Side-chain swaps in a minibinder against a putative Pseudomonas recombinase

The target, a putative site-specific recombinase of the phage integrase family from Pseudomonas, or possibly one domain of it: MPEESYCSYDEARQIIAALNICTAGQYRSRYKEHAGLPSNPPIFFAGKGWDCWYVFLSKAKPDLYESLSQAQIAARFLGISTQLEYVARYKEDSRLPSDPVRFYDECKSWRHFFQEDYEKAYPTYEEAKSAARRLGVHTAKEYKNRYLADKKLRSESPLLS

The starting design, an 81-residue minibinder: MIRHDYRVRPLPPIPGDDSRRFRLILLGDDSDDTFDVHLLRDPEGNINAILYIDDDVIVIPEPSERRALAAAMRAVDRELA

Here is the predicted structure of the unmutated complex.
Amino acid sequence: MPEESYCSYDEARQIIAALNICTAGQYRSRYKEHAGLPSNPPIFFAGKGWDCWYVFLSKAKPDLYESLSQAQIAARFLGISTQLEYVARYKEDSRLPSDPVRFYDECKSWRHFFQEDYEKAYPTYEEAKSAARRLGVHTAKEYKNRYLADKKLRSESPLLS
Amino acid sequence: MIRHDYRVRPLPPIPGDDSRRFRLILLGDDSDDTFDVHLLRDPEGNINAILYIDDDVIVIPEPSERRALAAAMRAVDRELA
Repeated sequence: MPEESYCSYDEARQIIAALNICTAGQYRSRYKEHAGLPSNPPIFFAGKGWDCWYVFLSKAKPDLYESLSQAQIAARFLGISTQLEYVARYKEDSRLPSDPVRFYDECKSWRHFFQEDYEKAYPTYEEAKSAARRLGVHTAKEYKNRYLADKKLRSESPLLS
Repeated sequence: MIRHDYRVRPLPPIPGDDSRRFRLILLGDDSDDTFDVHLLRDPEGNINAILYIDDDVIVIPEPSERRALAAAMRAVDRELA
């Protein structure tokens, strides 16, 4: 197939501004108005300038908490402890993202986000090692899969192998 | 309002999360747009469709999973209008 002449990232941003396309939804319904606009900009422009829809649409990027820990602290101050509470209330703090599990790469789950089972770590390496063994864990690989069963174990394995 | 067609793909569960996760795949034209929906039961017995769209979330309570997924699709239709 002859290759279509698609716009560069910066050209696409200029075109959508000229077309007065202001939201991702408007883009999805209107991109065919200009032959150079791709159907799925996040995929098409990946590694070619794509950051997020806000930047693409020339809108102010929201000032969201930069780290998972900041967001976790903020949610705790609001008294939010479940996903359902979070989605209902996160806008009370404008710096909270709508989906922190997706937004923060290091966030594994809503359980992780809320850390509702947090306890002080074992005070010594040998106590952590013993606790891992009581879970039937004998290797670092097994440890990574099972350490969350004990609230005092941390992600860094006390097992050398 | 135009009603679009979707393929609904269940996603693997995440340990530690109570929700059931689905991906709505918009069918038609050249679009590859997808929208993630989490279904979560509340204490009243409703199935809440938690629709993640762009950088926002829309929550729609329904009496069943089937109704919740259908409501999420209609909400995407409204956002695309």

In the starting complex, the binder's strands lay across target Q83, L84, V87 and Y90. Binder D33 and D54 formed salt bridges with target R28, and binder D56 formed one with target K91. The binder's loops reached target S39, Y54, S98, S109 and W110.

Each round altered the parent sequence, meaning the best design up to that point, and was judged against it. All structures and outcomes here were computed, and none was checked by experiment.

Round 1 swapped G to Y at position 16 and D to M at position 54, and the variant was predicted to bind much more weakly. Binder position 16 only grazed target R111 with either residue. Methionine at loop position 54 rested against target A24, R28 and W53 but could not keep the salt bridge to R28. The pose shifted, and binder D33 lost its bridge too. Lost charge pairing was a plausible cause, although the swaps were not tested separately.

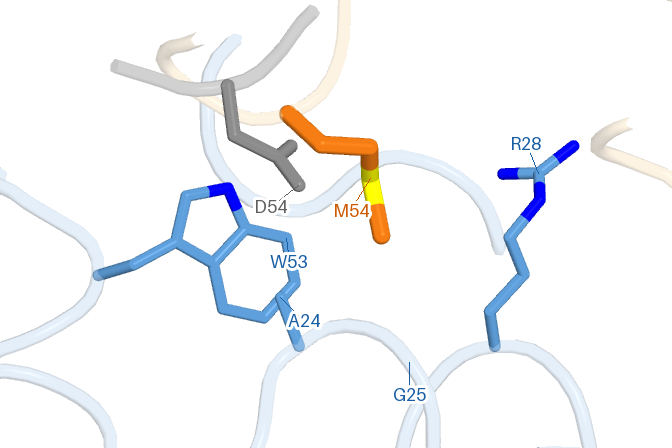
D to M at binder position 54 beside target A24, R28 and W53, with the old side chain gray, the new one orange and target residues blue. Throughout, dashed lines are the polar contacts of just the one model drawn; the text follows the consensus of the predictions, so the two can differ.

In round 2, D to L at position 30, D to Y at position 55 and V to E at position 57 were together predicted to be severely damaging. No reliable complex emerged. In the parent sequence, binder D30 and D55 made backbone hydrogen bonds to target S39 and S98, respectively, while binder V57 sat against target V87 and Y90. A charge on that hydrophobic patch may have been costly.

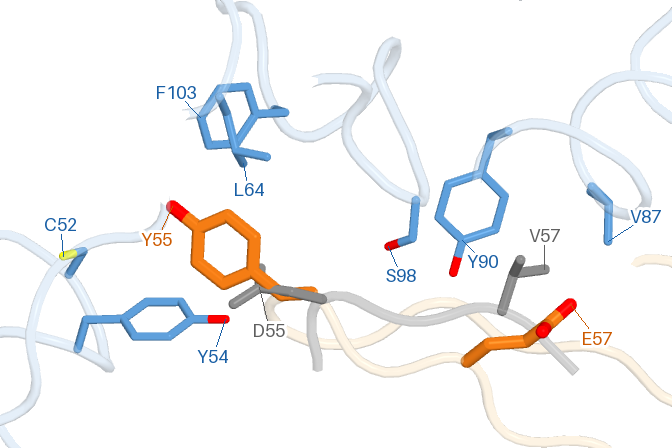
D to Y at position 55 and V to E at position 57, with target Y54, V87, Y90 and S98.

Round 3 combined S to G at position 31, D to E at position 33 and R to A at position 67; this design was predicted to bind more tightly and became the parent sequence. Binder E33 kept the salt bridge to target R28, G31 lightly touched target N40 and I43, and position 67 still had no steady contact. Nearby, binder D30 gained hydrogen bonds to target Y6 and the S39 backbone, and packed against target P38. A flexible glycine and a longer acid may have let the loop settle closer.

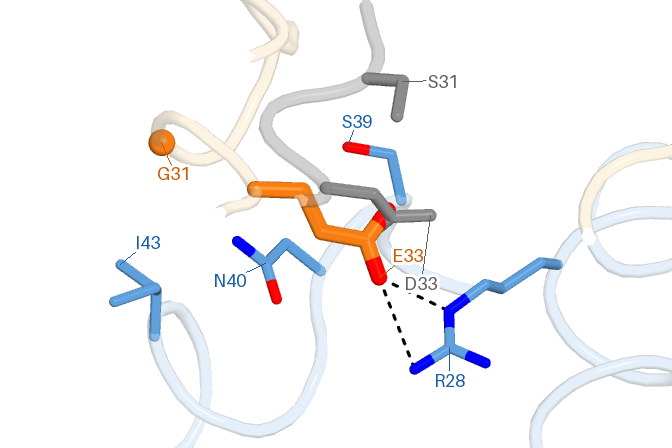
D to E at position 33 and S to G at position 31, with target R28, S39, N40 and I43.

Round 4 introduced D to R at position 17, S to D at position 19 and D to G at position 32, and much weaker binding was predicted. The variant could not be placed with confidence. Binder D17 had accepted hydrogen bonds from the backbone of target W110 and R111, a role that an arginine side chain cannot fill. Binder S19 had skimmed target Q83 and the D32 backbone had bonded to target N40, so those swaps may also have contributed.

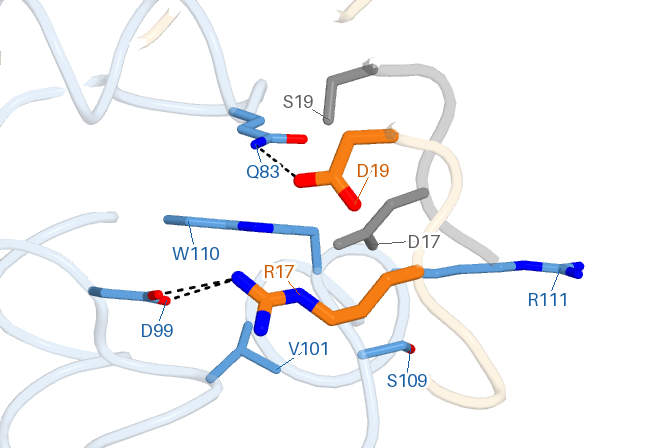
D to R at position 17 and S to D at position 19, with target Q83, S109, W110 and R111.

With F to A at position 35 and L to F at position 40, the round 5 variant was predicted to bind more weakly. Alanine gave up a slight contact with target R28, while binder F40 lay against target Q83 and L84 as leucine had. Binder S19 and I50 gained contacts, but D30 lost its packing against target P38 and its bond to the S39 backbone, which may have outweighed those gains.

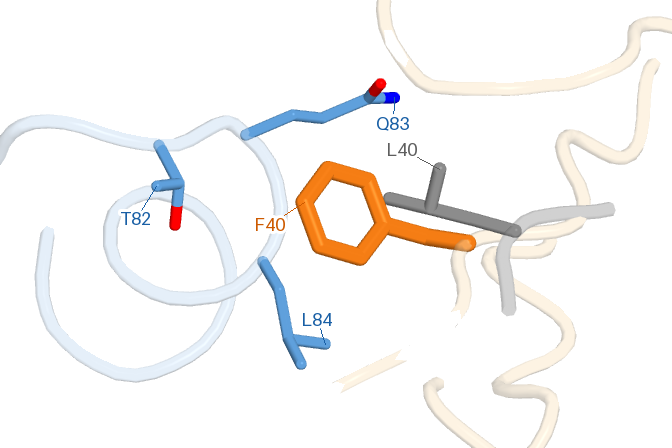
L to F at position 40, with target T82, Q83 and L84.

Round 6 paired F to N at position 35 with V to L at position 57, a combination predicted to be highly damaging. There was no dependable pose to inspect. Leucine might have fitted target V87 and Y90 less well than valine, or the sheet might have suffered from losing two good strand-forming residues.

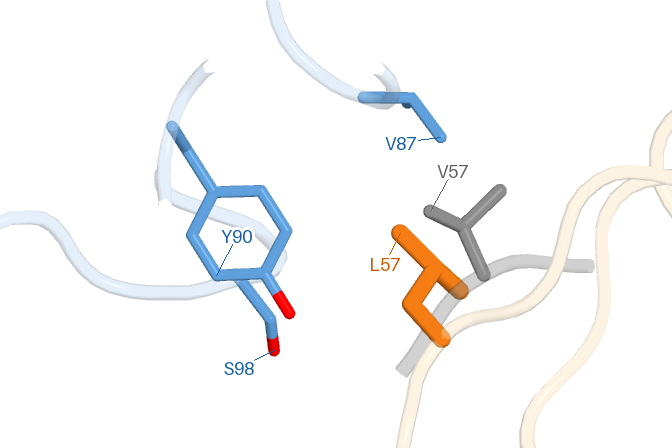
V to L at position 57, with target V87, Y90 and S98.

In round 7, N to I at position 48, I to W at position 50 and E to T at position 79 gave a design predicted to bind far more weakly. Its placement was also uncertain. Binder N48 and I50 had rested against target L84 and Q83, respectively, and E79 had brushed target G25 and R28. Tryptophan may have been too bulky for the space between the binder's sheet and the target's helix.

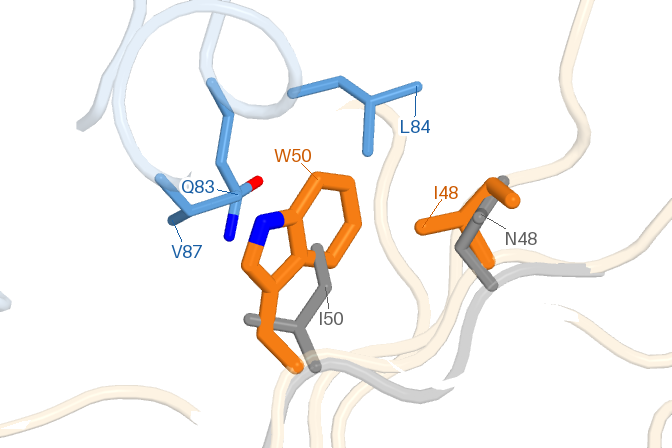
I to W at position 50 and N to I at position 48, with the variant laid onto the earlier pose beside target Q83, L84 and V87.

Round 8 swapped D to L at position 17 and D to P at position 32, which was predicted to be very damaging. No convincing binding mode was found. Leucine lacks the carboxylate that engaged the backbone of target W110 and R111, and proline could have disturbed the binder's backbone bond to target N40. Either might have accounted for the result.

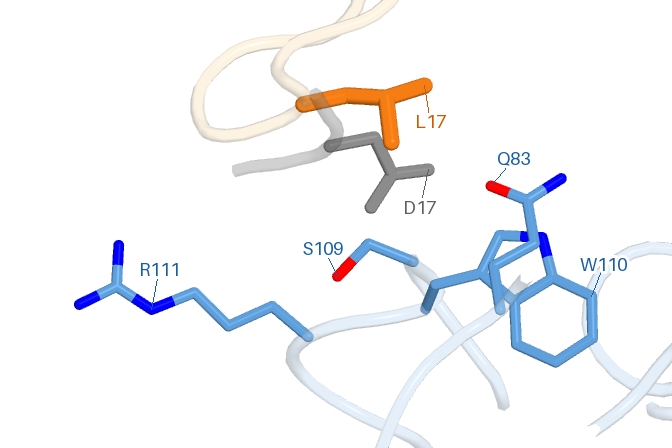
D to L at position 17, with target S109, W110 and R111.

The lone swap of round 9, D to P at position 29, was predicted to be advantageous and was carried forward. Aspartate had scarcely reached target S39, whereas proline packed against it. Binder G31 gained a backbone hydrogen bond to target N40, and binder E79 gained a salt bridge to target R28. Proline restricts the backbone and may have held this loop in a shape suited to the target.

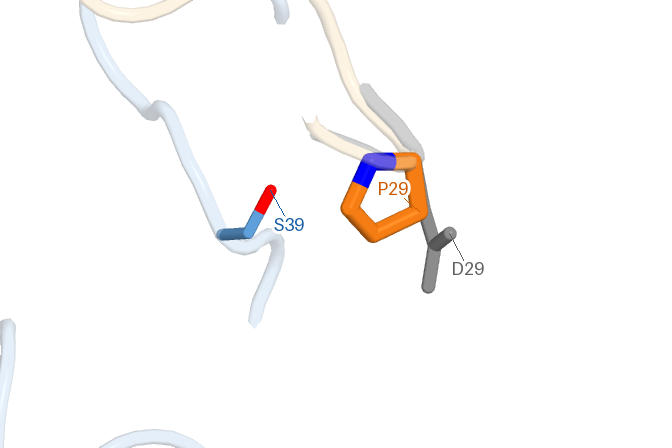
D to P at position 29, with target S39.

Round 10 changed Y to M at position 6 and G to L at position 28; tighter binding was predicted, and both swaps entered the parent sequence. Binder position 6 made no steady contact before or after. Leucine lay against target S39, where glycine had made no lasting contact, and binder F35 settled against target R28. The added packing was the likelier explanation, though an indirect effect of position 6 could not be excluded.

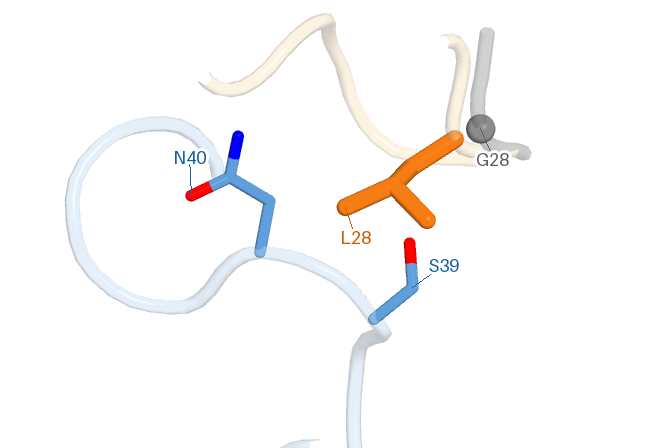
G to L at position 28, with target S39 and N40.

In round 11, D to Q at position 17, H to N at position 38 and D to E at position 54 were predicted to weaken binding greatly. Binder Q17 kept the bond to the backbone of target W110 but lost the one to R111. The shorter N38 no longer hydrogen-bonded to target Q83, while E54 retained the salt bridge to target R28 and added contact with target A24. The missing hydrogen bonds suggested that these sites needed a precise geometry as well as polarity.

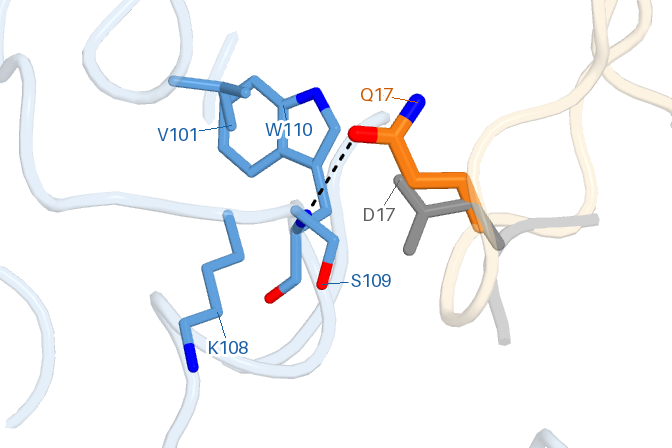
D to Q at position 17, with the old binder laid onto the new pose beside target K108, S109 and W110.

Round 12 brought L to Q at position 28, F to R at position 35 and D to E at position 55, and the set was predicted to be strongly damaging. Binder R35 put a positive charge close to target R28, probably repelling it. Binder positions 28 and 29 both lost their packing against target S39. E55 still touched target Y54 but no longer hydrogen-bonded to it.

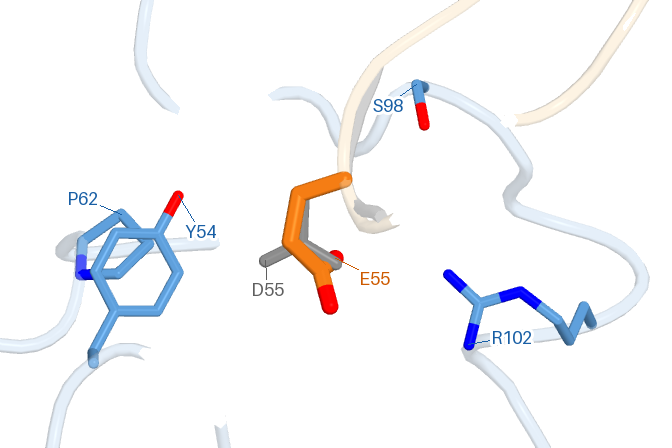
D to E at position 55, with target Y54, P62 and S98.

Carrying L to Y at position 28 and D to W at position 56, the round 13 design was predicted to bind much more weakly. Tyrosine preserved packing against target S39, although binder P29 lost it. Tryptophan only grazed target Y90 and S98, giving up aspartate's hydrogen bond to Y90 and its salt bridge to target K91. Those polar contacts seemed the larger loss.

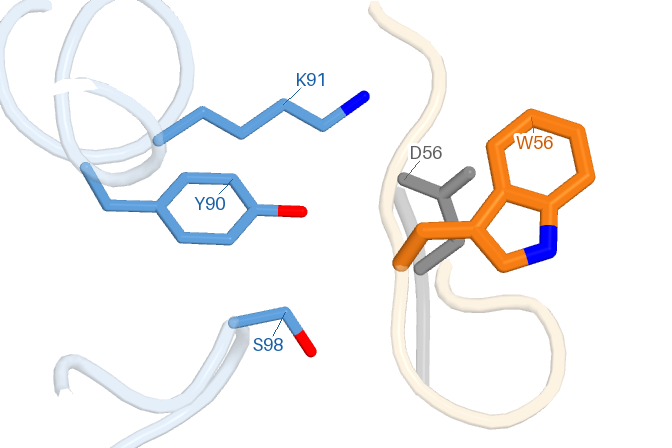
D to W at position 56, with target Y90, K91 and S98.

Round 14 swapped E to K at position 33, E to R at position 79 and L to D at position 80, and predicted binding fell sharply. Binder K33 replaced a salt bridge with a like charge beside target R28, and R79 added another positive charge nearby. Binder D80 formed a new bridge to target R28, but this apparently did not compensate. Binder L28, P29 and D30 also lost contacts with target S39 or Y6.

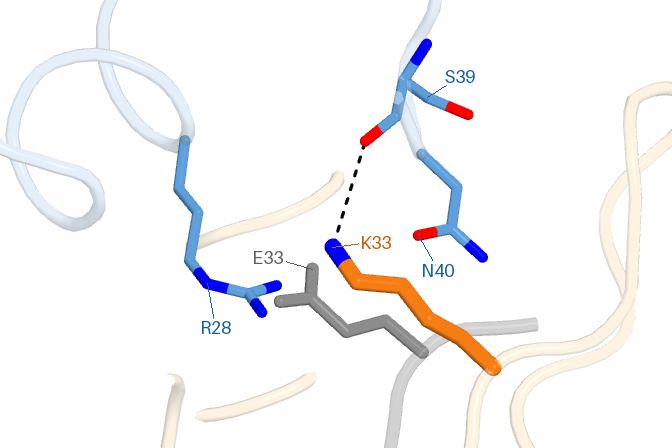
E to K at position 33, with target R28, S39 and N40.

In round 15, D to L at position 17 and D to E at position 54 were predicted to be severely damaging. Leucine kept none of aspartate's contacts with target S109, W110 and R111, and binder I14 also came away from target S109. Binder E54 again bridged to target R28 and touched A24. The contacts pointed to position 17, but E54 was never tested alone and could not be assumed to be tolerated.

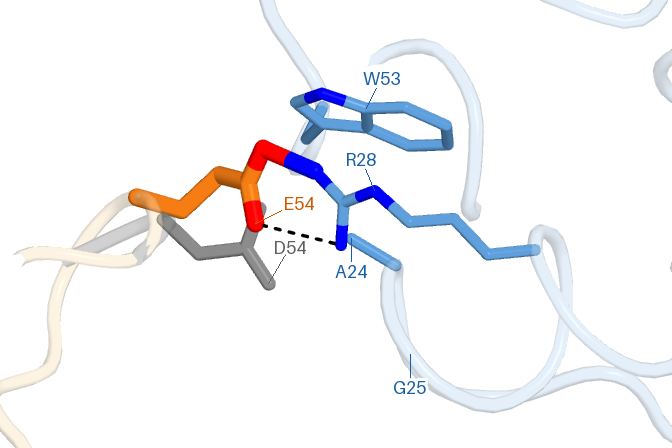
D to E at position 54, with target A24, R28 and W53.

The best design overall was that of round 10: MIRHDMRVRPLPPIPGDDSRRFRLILLLPDGDETFDVHLLRDPEGNINAILYIDDDVIVIPEPSERAALAAAMRAVDRELA

It was predicted to bind far more tightly than the starting design, with a confidently modelled interface. It carried Y to M at position 6, G to L at position 28, D to P at position 29, S to G at position 31, D to E at position 33 and R to A at position 67.

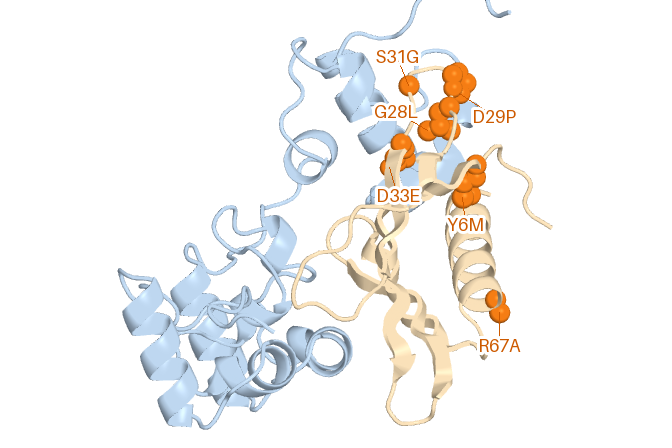
The whole final complex, with the target pale blue, the binder pale orange and side chains that differ from the start as orange spheres.

Overall, the predictions favored acidic binder residues facing the target's positive charges and backbone amides: E33 and D54 at target R28, D56 at target K91 and Y90, and D17 at the backbone of target W110 and R111. They also favored a close-fitting loop over target S39 and N40, with leucine at position 28, proline at 29, aspartate at 30 and 32, and glycine at 31. On the strands, the favored design kept F35 against target R28, the aliphatic L40, I50, V57 and V59 along the target helix from Q83 to Y90, and H38 and Y52 as hydrogen-bond partners for target Q83. Binder D55 did the same for target Y54. Most swaps came in groups, so individual roles remained inferences. With that caveat, the predictions argued against positive charge near target R28, replacing the aspartates at positions 17, 54 and 56, adding bulk at position 50, and adding bulk or charge at position 57.